Shaping a nanobody against a ribbon-helix-helix protein

The starting design was a nanobody that lay against a largely helical face of its target, a ribbon-helix-helix domain-containing protein from Alphaproteobacteria, mainly through CDR3. Nothing was measured here: structures and outcomes alike are computational predictions.

Target sequence: MTETPVHSNSSITKRSIYISGHRTSISLETAFWIKLKEICTDKGVSINECITQIDNRRIHKSEPNLSSAIRVFILNYIQKNNLSK

Starting nanobody, numbered sequentially: QVQLQESGGGLVQAGGSLKLSCTASGLTSKIDAMGWFRQIARKKREFVASIGSRNGRTNYLDSVKGRFIISRDDAKNTLYLQMNSLKPEDTAVYYCAADVFLFILTKASDDNYWGQGTQVTVSS

Co-folded model of the target and the binder:
């Protein structure tokens, strides 16, 4: 069992990722990052591919920013699963 | 939010053909990918084929490439699987699946929407 440090779940970490051949930076709370990795593993896709798909769905890619789009994606994912189960 | 209903299964001789259908209803505008999985009793559901709703990109299990053709009729919200040159090894319950989060659907997940399944039996 991998343990998360105390209170680090709300800590924001800036992470560099490659999407579409470009390095991009996202800032996510540790809890969101962990959940995003779980979703990607469950669906059998790389985290870069998952973020690329989230990025590609944004209307006018500057609104909202990519980090916010990822948080909204995770929230929608959790809400759908709670309603299902 | 999304309901899926398969049809078209049945008994067929080896070398024969079947066409499966899956009609989607409910909040179908949220569907980002659809696909077919199959299950032999007590085994994990095996990916068969999928198609992305926006890009039309298809993916196939290697053992069905060239024999199975996935397609979608967007006007009818219906997914098809044309199964040709059927082999006894293709015998399974076939499930329609939909994903509302990603355009790639190649791994079964509990967060997918699933139909009830349709039996395909291929006799020697």
């Amino acid at each position: 069992m991998t343990e998360t440090p105390v209170h680090s779940n709300s800590s924001i970490t800036k992470r560099s990722i490659y999407i579409s051949g470009h390095r991009t930076s996202i800032s996510l709370e540790t809890a969101f990052w962990i959940k995003l990795k779980e979703i990607c593993t469950d669906k059998g896709v790389s985290i870069n591919e998952c973020i690329t798909q989230i990025d590609n769905r944004r209307i006018h890619k500057s609104e909202p920013n990519l980090s916010s789009a990822i948080r909204v994606f995770i929230l929608n994912y959790i809400q759908k699963n709670n309603l299902s189960k | 939010q999304v309901q899926l209903q398969e049809s078209g299964g049945g008994l067929v001789q080896a070398g024969g053909s079947l066409k499966l259908s899956c009609t989607a209803s409910g909040l179908t505008s949220k569907i980002d990918a659809m696909g077919w999985f199959r299950q032999i009793a007590r085994k994990k559901r095996e990916f068969v084929a999928s198609i992305g709703s926006r890009n039309g990109r298809t993916n196939y299990l290697d053992s069905v490439k060239g024999r199975f053709i996935i397609s979608r009729d967007d006007a009818k919200n219906t997914l098809y699987l044309q199964m040709n040159s059927l082999k006894p090894e293709d015998t399974a319950v076939y499930y329609c699946a939909a994903d509302v989060f990603l355009f790639i659907l190649t791994k079964a997940s509990d967060d997918n929407y699933w139909g009830q399944g349709t039996q395909v039996t291929v006799s020697s």

Binder residues F101 to I104 rested on a surface including target V45, F73 and Y77. Around them, binder D32 formed a salt bridge with target R57, and binder D99 and D111 paired with target K43. Each step mutated the template, the best design so far, and was judged against it.

The first step was D32F/D99G/F101L/S109E. Both aspartates held salt bridges, F101 lay against target F73, Y77 and K80, and S109 grazed target D42. The predicted verdict was strongly detrimental. The variant could not be placed reliably, perhaps because it gave up charge pairs and an aromatic ring together.

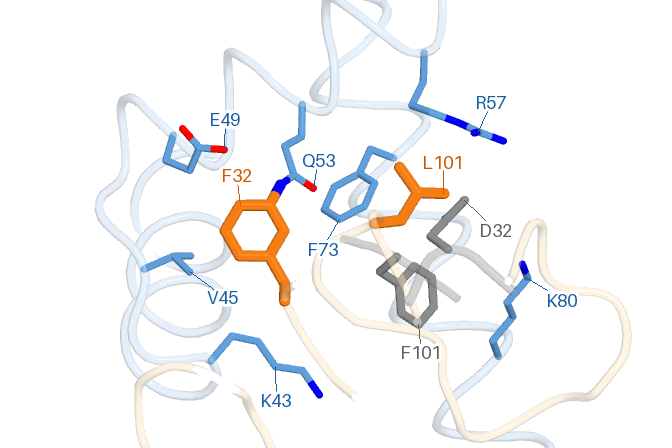
F101L and D32F near target K43, R57, F73 and K80, with old side chains gray, new ones orange and target residues blue. Only one of the repeated predictions is pictured each time, with dashes for its possible hydrogen bonds; some don't hold up in repeat predictions, and the text doesn't count them.

Next came L102W/I104H/N112W/Y113D. L102 nestled among target K43, V45, Q53 and F73, I104 met target V45 and E49, N112 brushed target K43, and Y113 leaned on target K80. This set was likely very harmful to binding. No dependable pose emerged; tryptophan may have been too large for position 102, though it was not tested alone.

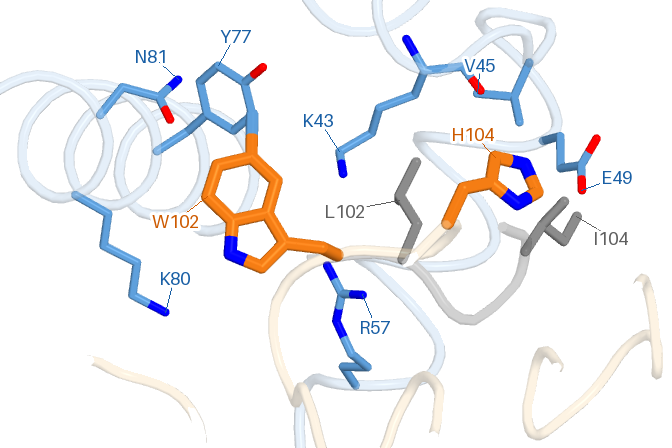
L102W and I104H near target K43, V45, E49 and R57.

D32F/F103W/I104L/D111E changed the partner of target R57, the phenylalanine against target Q53 and R57, the isoleucine on target V45, and the aspartate bonded to target K43, Y77 and K80. With these applied, predicted binding was reduced. The pose was uncertain, so no one mutation could be blamed.

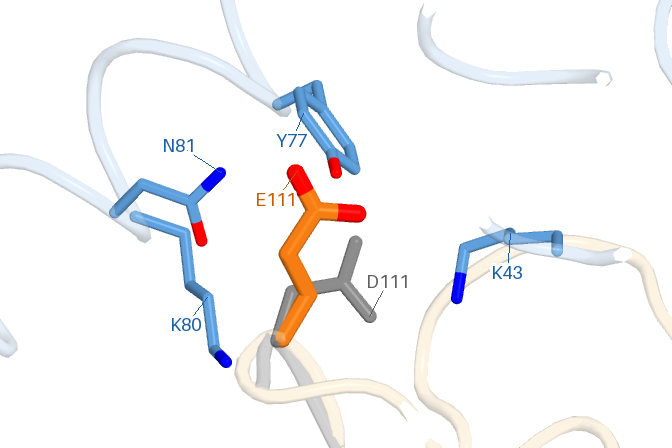
D111E overlaid on the template's pose, near target K43, Y77 and K80.

The binder was then altered by R54Q/D99Y/K107L/D111N. R54 sat near the like-charged target R57, K107 hydrogen-bonded to the backbone of target T41, and both aspartates paired with target K43. Its modelled grip was greatly loosened. No clear binding mode remained, possibly because that lysine had lost both acidic partners.

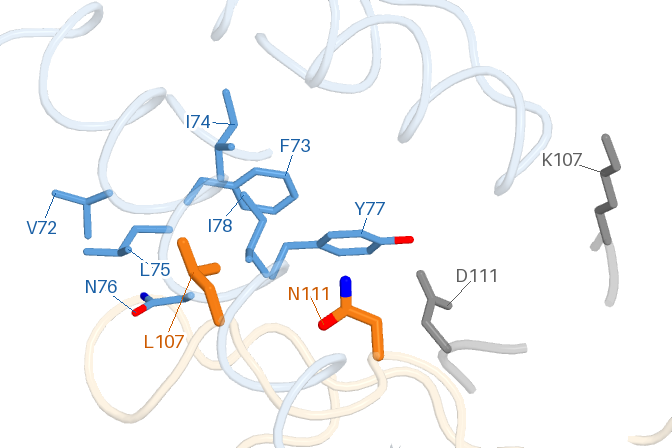
K107L and D111N overlaid on the template's pose, with target V72 to I78.

D99E/V100E/F101W/F103Y involved a partner of target K43, a valine without steady contact, and the rings against target F73 and Q53. The predicted interface was more stable, and this variant became the template. E99 kept the salt bridge and also lay along target K43, while E100 gained a bridge to target K80. W101 extended its contacts to target K43 and N76, and Y103 kept a backbone hydrogen bond to target Q53. At target K80, binder Y113 traded packing for a hydrogen bond and binder D111 lost its backbone bond. The added charge pair and broader ring probably helped, although neither was isolated.

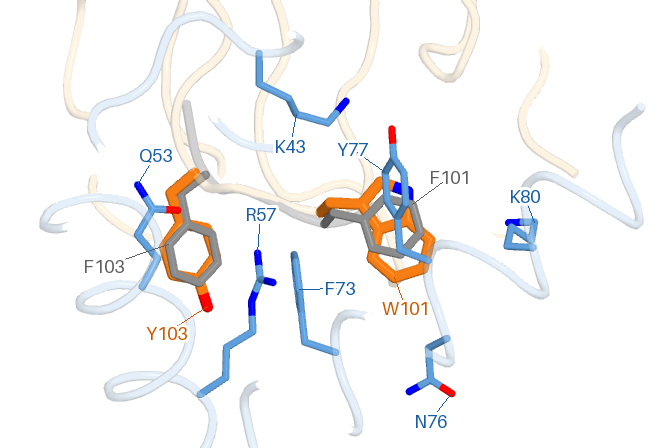
F101W and F103Y with target K43, Q53, R57, F73, N76, Y77 and K80.

D32Y/E99D/W101E/D111E replaced the acids facing target R57 and K43, along with the tryptophan on target F73 and Y77. The computed verdict was detrimental. The variant found no settled position, and a carboxylate would seem a poor substitute for a ring on that aromatic surface.

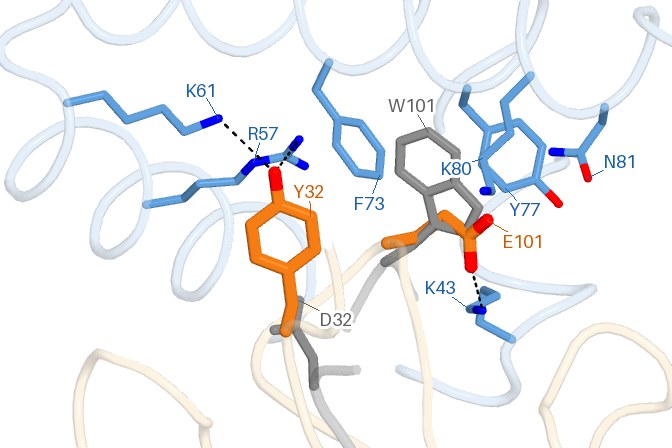
W101E and D32Y near target K43, R57, F73 and Y77.

Y103K changed only the tyrosine that lay on target Q53 and bonded to it through the backbone. Relative to the template, it was likely to impair binding severely. No trustworthy pose resulted, perhaps because nearby target R57 repelled the added positive charge.

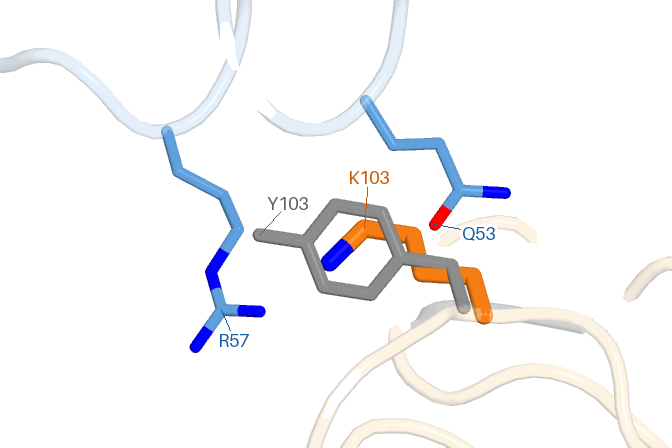
Y103K beside target Q53 and R57.

Y103E replaced the same tyrosine on target Q53 with an acid. Predicted binding was enhanced, and the mutation was carried forward. The backbone bond survived without the ring's packing, and binder R54 again approached target R57. The opposite effects of lysine and glutamate suggested a preference for negative charge near that arginine, although E103 showed no salt bridge.

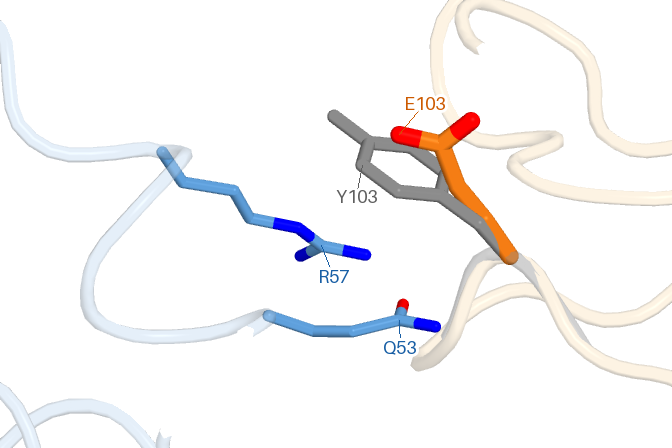
Y103E beside target Q53 and R57.

I104P altered the isoleucine resting on target V45 and E49. The modelled grip was much weakened, and the binder's placement became unclear. Proline restricts the backbone and offers less nonpolar reach, which may not have suited the loop with its neighbours at this stage.

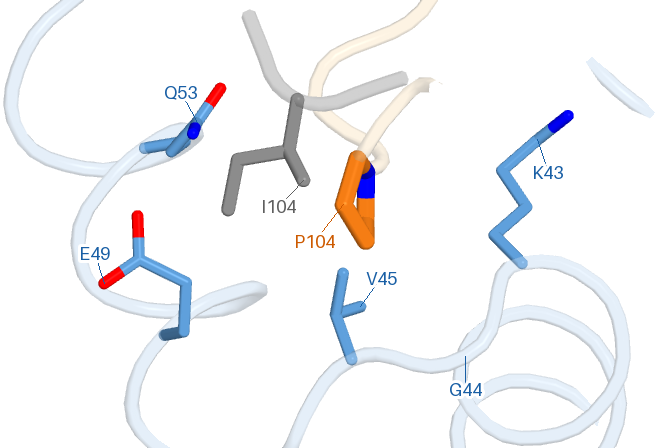
I104P overlaid on the template's pose, near target V45, E49 and Q53.

In K30E/I104V/S109H/Y113E, the old K30 lay near the like-charged target K80, I104 covered target V45 and E49, and S109 and Y113 hydrogen-bonded to target D42 and K80, respectively. The interface was plausibly less stable. V104 reached only V45, H109 merely rested on D42, E30 skimmed K80, and E113 had no steady contact. The new acids formed no salt bridges to offset the lost hydrogen bonds, which may explain the decline.

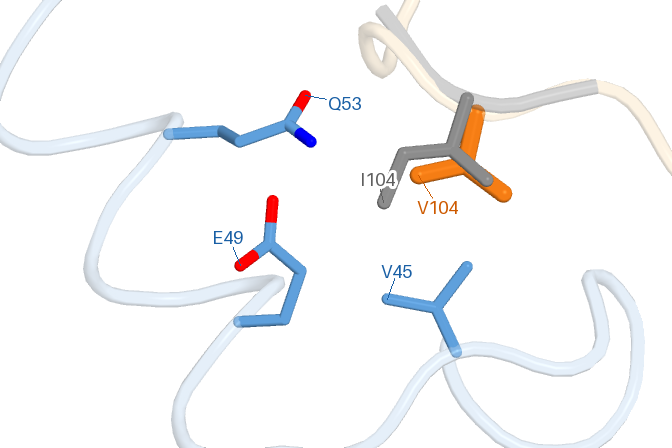
I104V with target V45, E49 and Q53.

W101R/L102V/K107M/Y113L changed the side chains seated on target F73 and C50 and those bonded to target T41 and K80. The predicted verdict was heavily detrimental. No credible pose formed; among other problems, R101 would have brought positive charge between target K43 and K80.

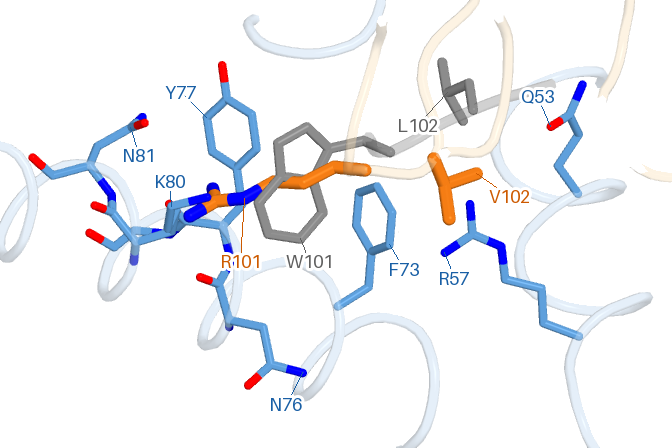
W101R and L102V overlaid on the template's pose, near target Q53, R57, F73, Y77 and K80.

Y113W replaced the tyrosine hydrogen-bonded to target K80. It was likely neutral for binding, and the template was retained. W113 made only glancing contact with that lysine, suggesting that the hydrogen bond was dispensable.

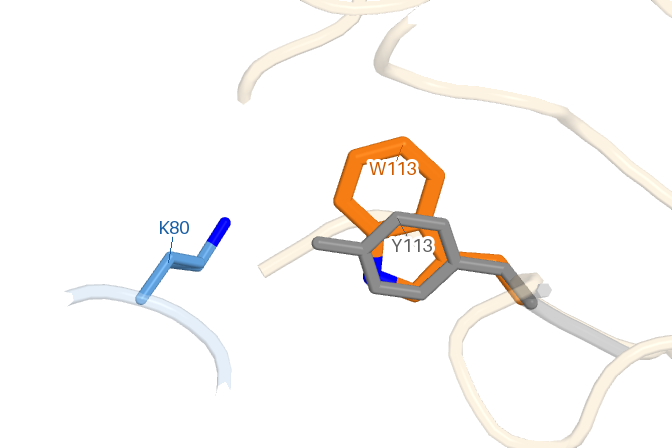
Y113W beside target K80.

L102N put an amide in place of the leucine among target K43, V45, C50 and Q53. Binding was presumably much reduced, by prediction, and the model could not position the variant with assurance. Since the two side chains are similar in size, this site probably required nonpolar character.

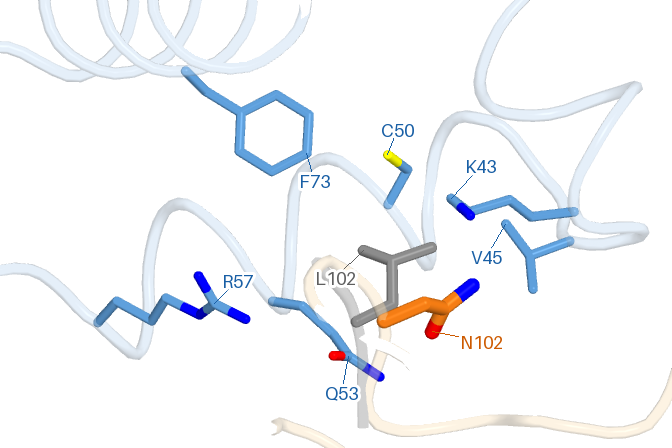
L102N overlaid on the template's pose, among target K43, V45, C50, Q53 and F73.

R54L/L102Y/K107R/N112R altered that same leucine, the arginine near target R57, the lysine bonded to target T41, and the asparagine brushing target K43. The computed grip slackened sharply. The pose was unresolved, and either a buried hydroxyl or extra positive charge near target K43 could have contributed.

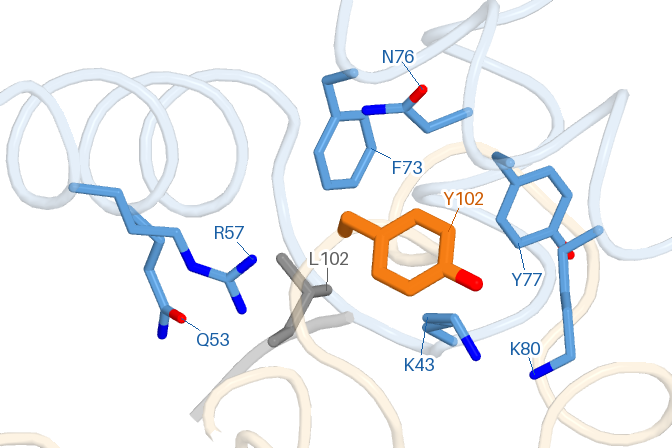
L102Y overlaid on the template's pose, near target K43, Q53, R57 and F73.

D32V/L102F/I104P/Y113W changed the aspartate paired with target R57, the leucine by target C50, the isoleucine on target V45 and the tyrosine bonded to target K80. The interface was predicted to be more stable, and all four mutations entered the template. F102 reached target I54 and F73 while keeping C50, and W113 lay against K80. V32 and P104 touched the target only lightly; binder W101 left target K43, and binder R54 no longer crowded target R57. Better filling of the nonpolar site by F102 was a plausible, unisolated cause. Proline had been harmful alone, so its effect evidently depended on the accompanying mutations.

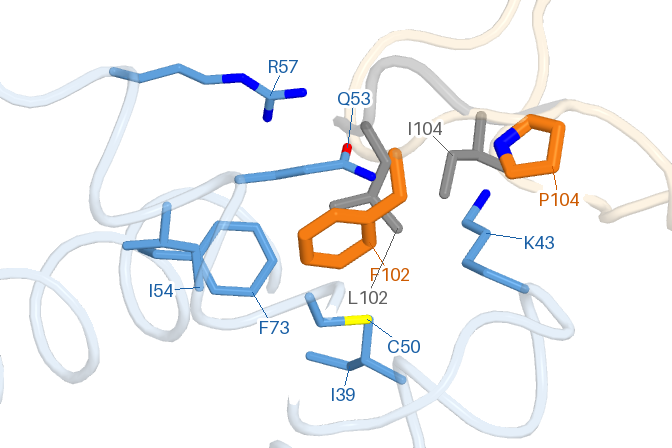
L102F and I104P with target I39, K43, C50, Q53, I54 and F73.

W101F/F102L/P104I/K107R restored three starting residues and replaced the lysine bonded to target T41. W101 had covered target F73 and Y77, F102 had reached target I54, and P104 had skimmed target V45. The predicted verdict was strongly detrimental. F101 kept the same partners, I104 regained target V45 and E49, and R107 kept the T41 bond, but L102 fell short of I54 and binder E99 no longer lay along target K43. Smaller side chains at 101 and 102 may have mattered, but the contacts hardly explained so large a drop.

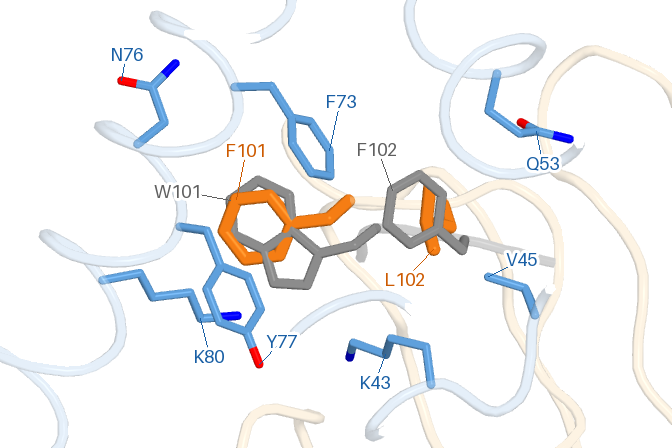
F102L and W101F with target K43, V45, Q53, F73, Y77 and K80.

E99W/E100M/F102Y/S109N replaced the glutamates paired with target K43 and K80, the ring against target I54, and a serine grazing target K43. It was likely very damaging to binding. No convincing pose was found, consistent with removing charge pairs while pushing a hydroxyl into a nonpolar site.

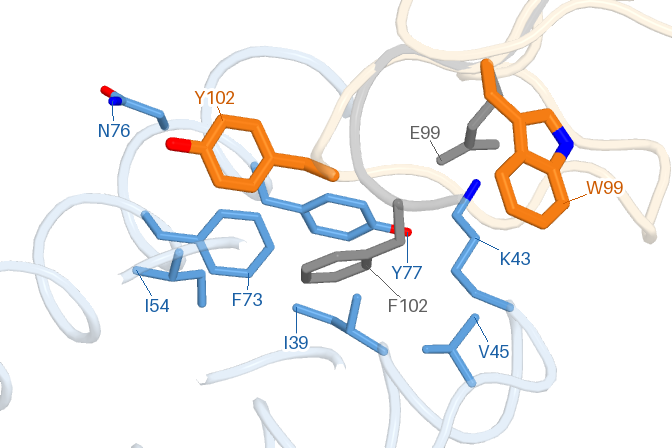
F102Y and E99W overlaid on the template's pose, near target I39, K43, I54 and F73.

V32I/F102E/S109G/N112G changed that ring again, plus residues in slight contact with target R57 and K43. Predicted binding fell steeply. The complex was poorly defined; burying a charge beside target I54 and F73 was a likely cause, though the glycines may also have loosened the loop.

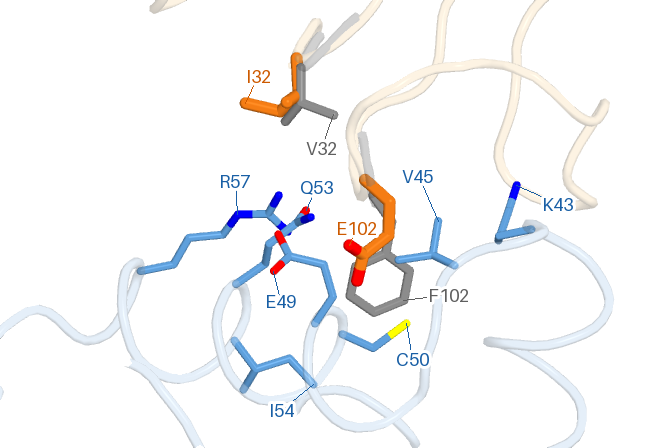
F102E and V32I overlaid on the template's pose, near target K43, C50, I54 and R57.

The best design carried D32V/D99E/V100E/F101W/L102F/Y113W together with F103E/I104P. It was predicted to bind far better than the start, with moderate confidence in its interface.

Final sequence: QVQLQESGGGLVQAGGSLKLSCTASGLTSKIVAMGWFRQIARKKREFVASIGSRNGRTNYLDSVKGRFIISRDDAKNTLYLQMNSLKPEDTAVYYCAAEEWFEPLTKASDDNWWGQGTQVTVSS

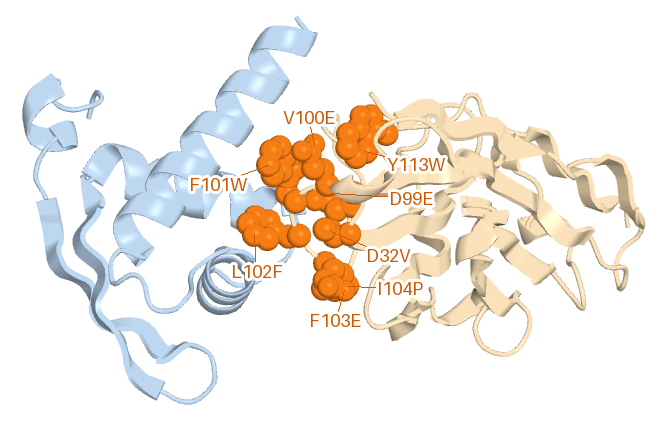
The final complex, with the target pale blue, the binder pale orange and side chains that differ from the start as orange spheres.

Against this target, the predictions favored a CDR3 with a nonpolar centre and an acidic rim. At the centre, they favored tryptophan at binder position 101, against target F73, N76, Y77 and K80, and phenylalanine at 102, against target C50, I54 and F73. At the rim, binder E99 and D111 paired with target K43, binder E100 paired with target K80, and glutamate was preferred at 103, whose backbone bonded to target Q53. Binder K107 held the backbone of target T41, and position 113 accepted tyrosine or tryptophan. The predictions disfavored a polar side chain at 102, lysine at 103, and proline at 104 without accompanying changes. Less certainly, because these came in groups, they also disfavored charge at 101 and removal of the acids facing target K43.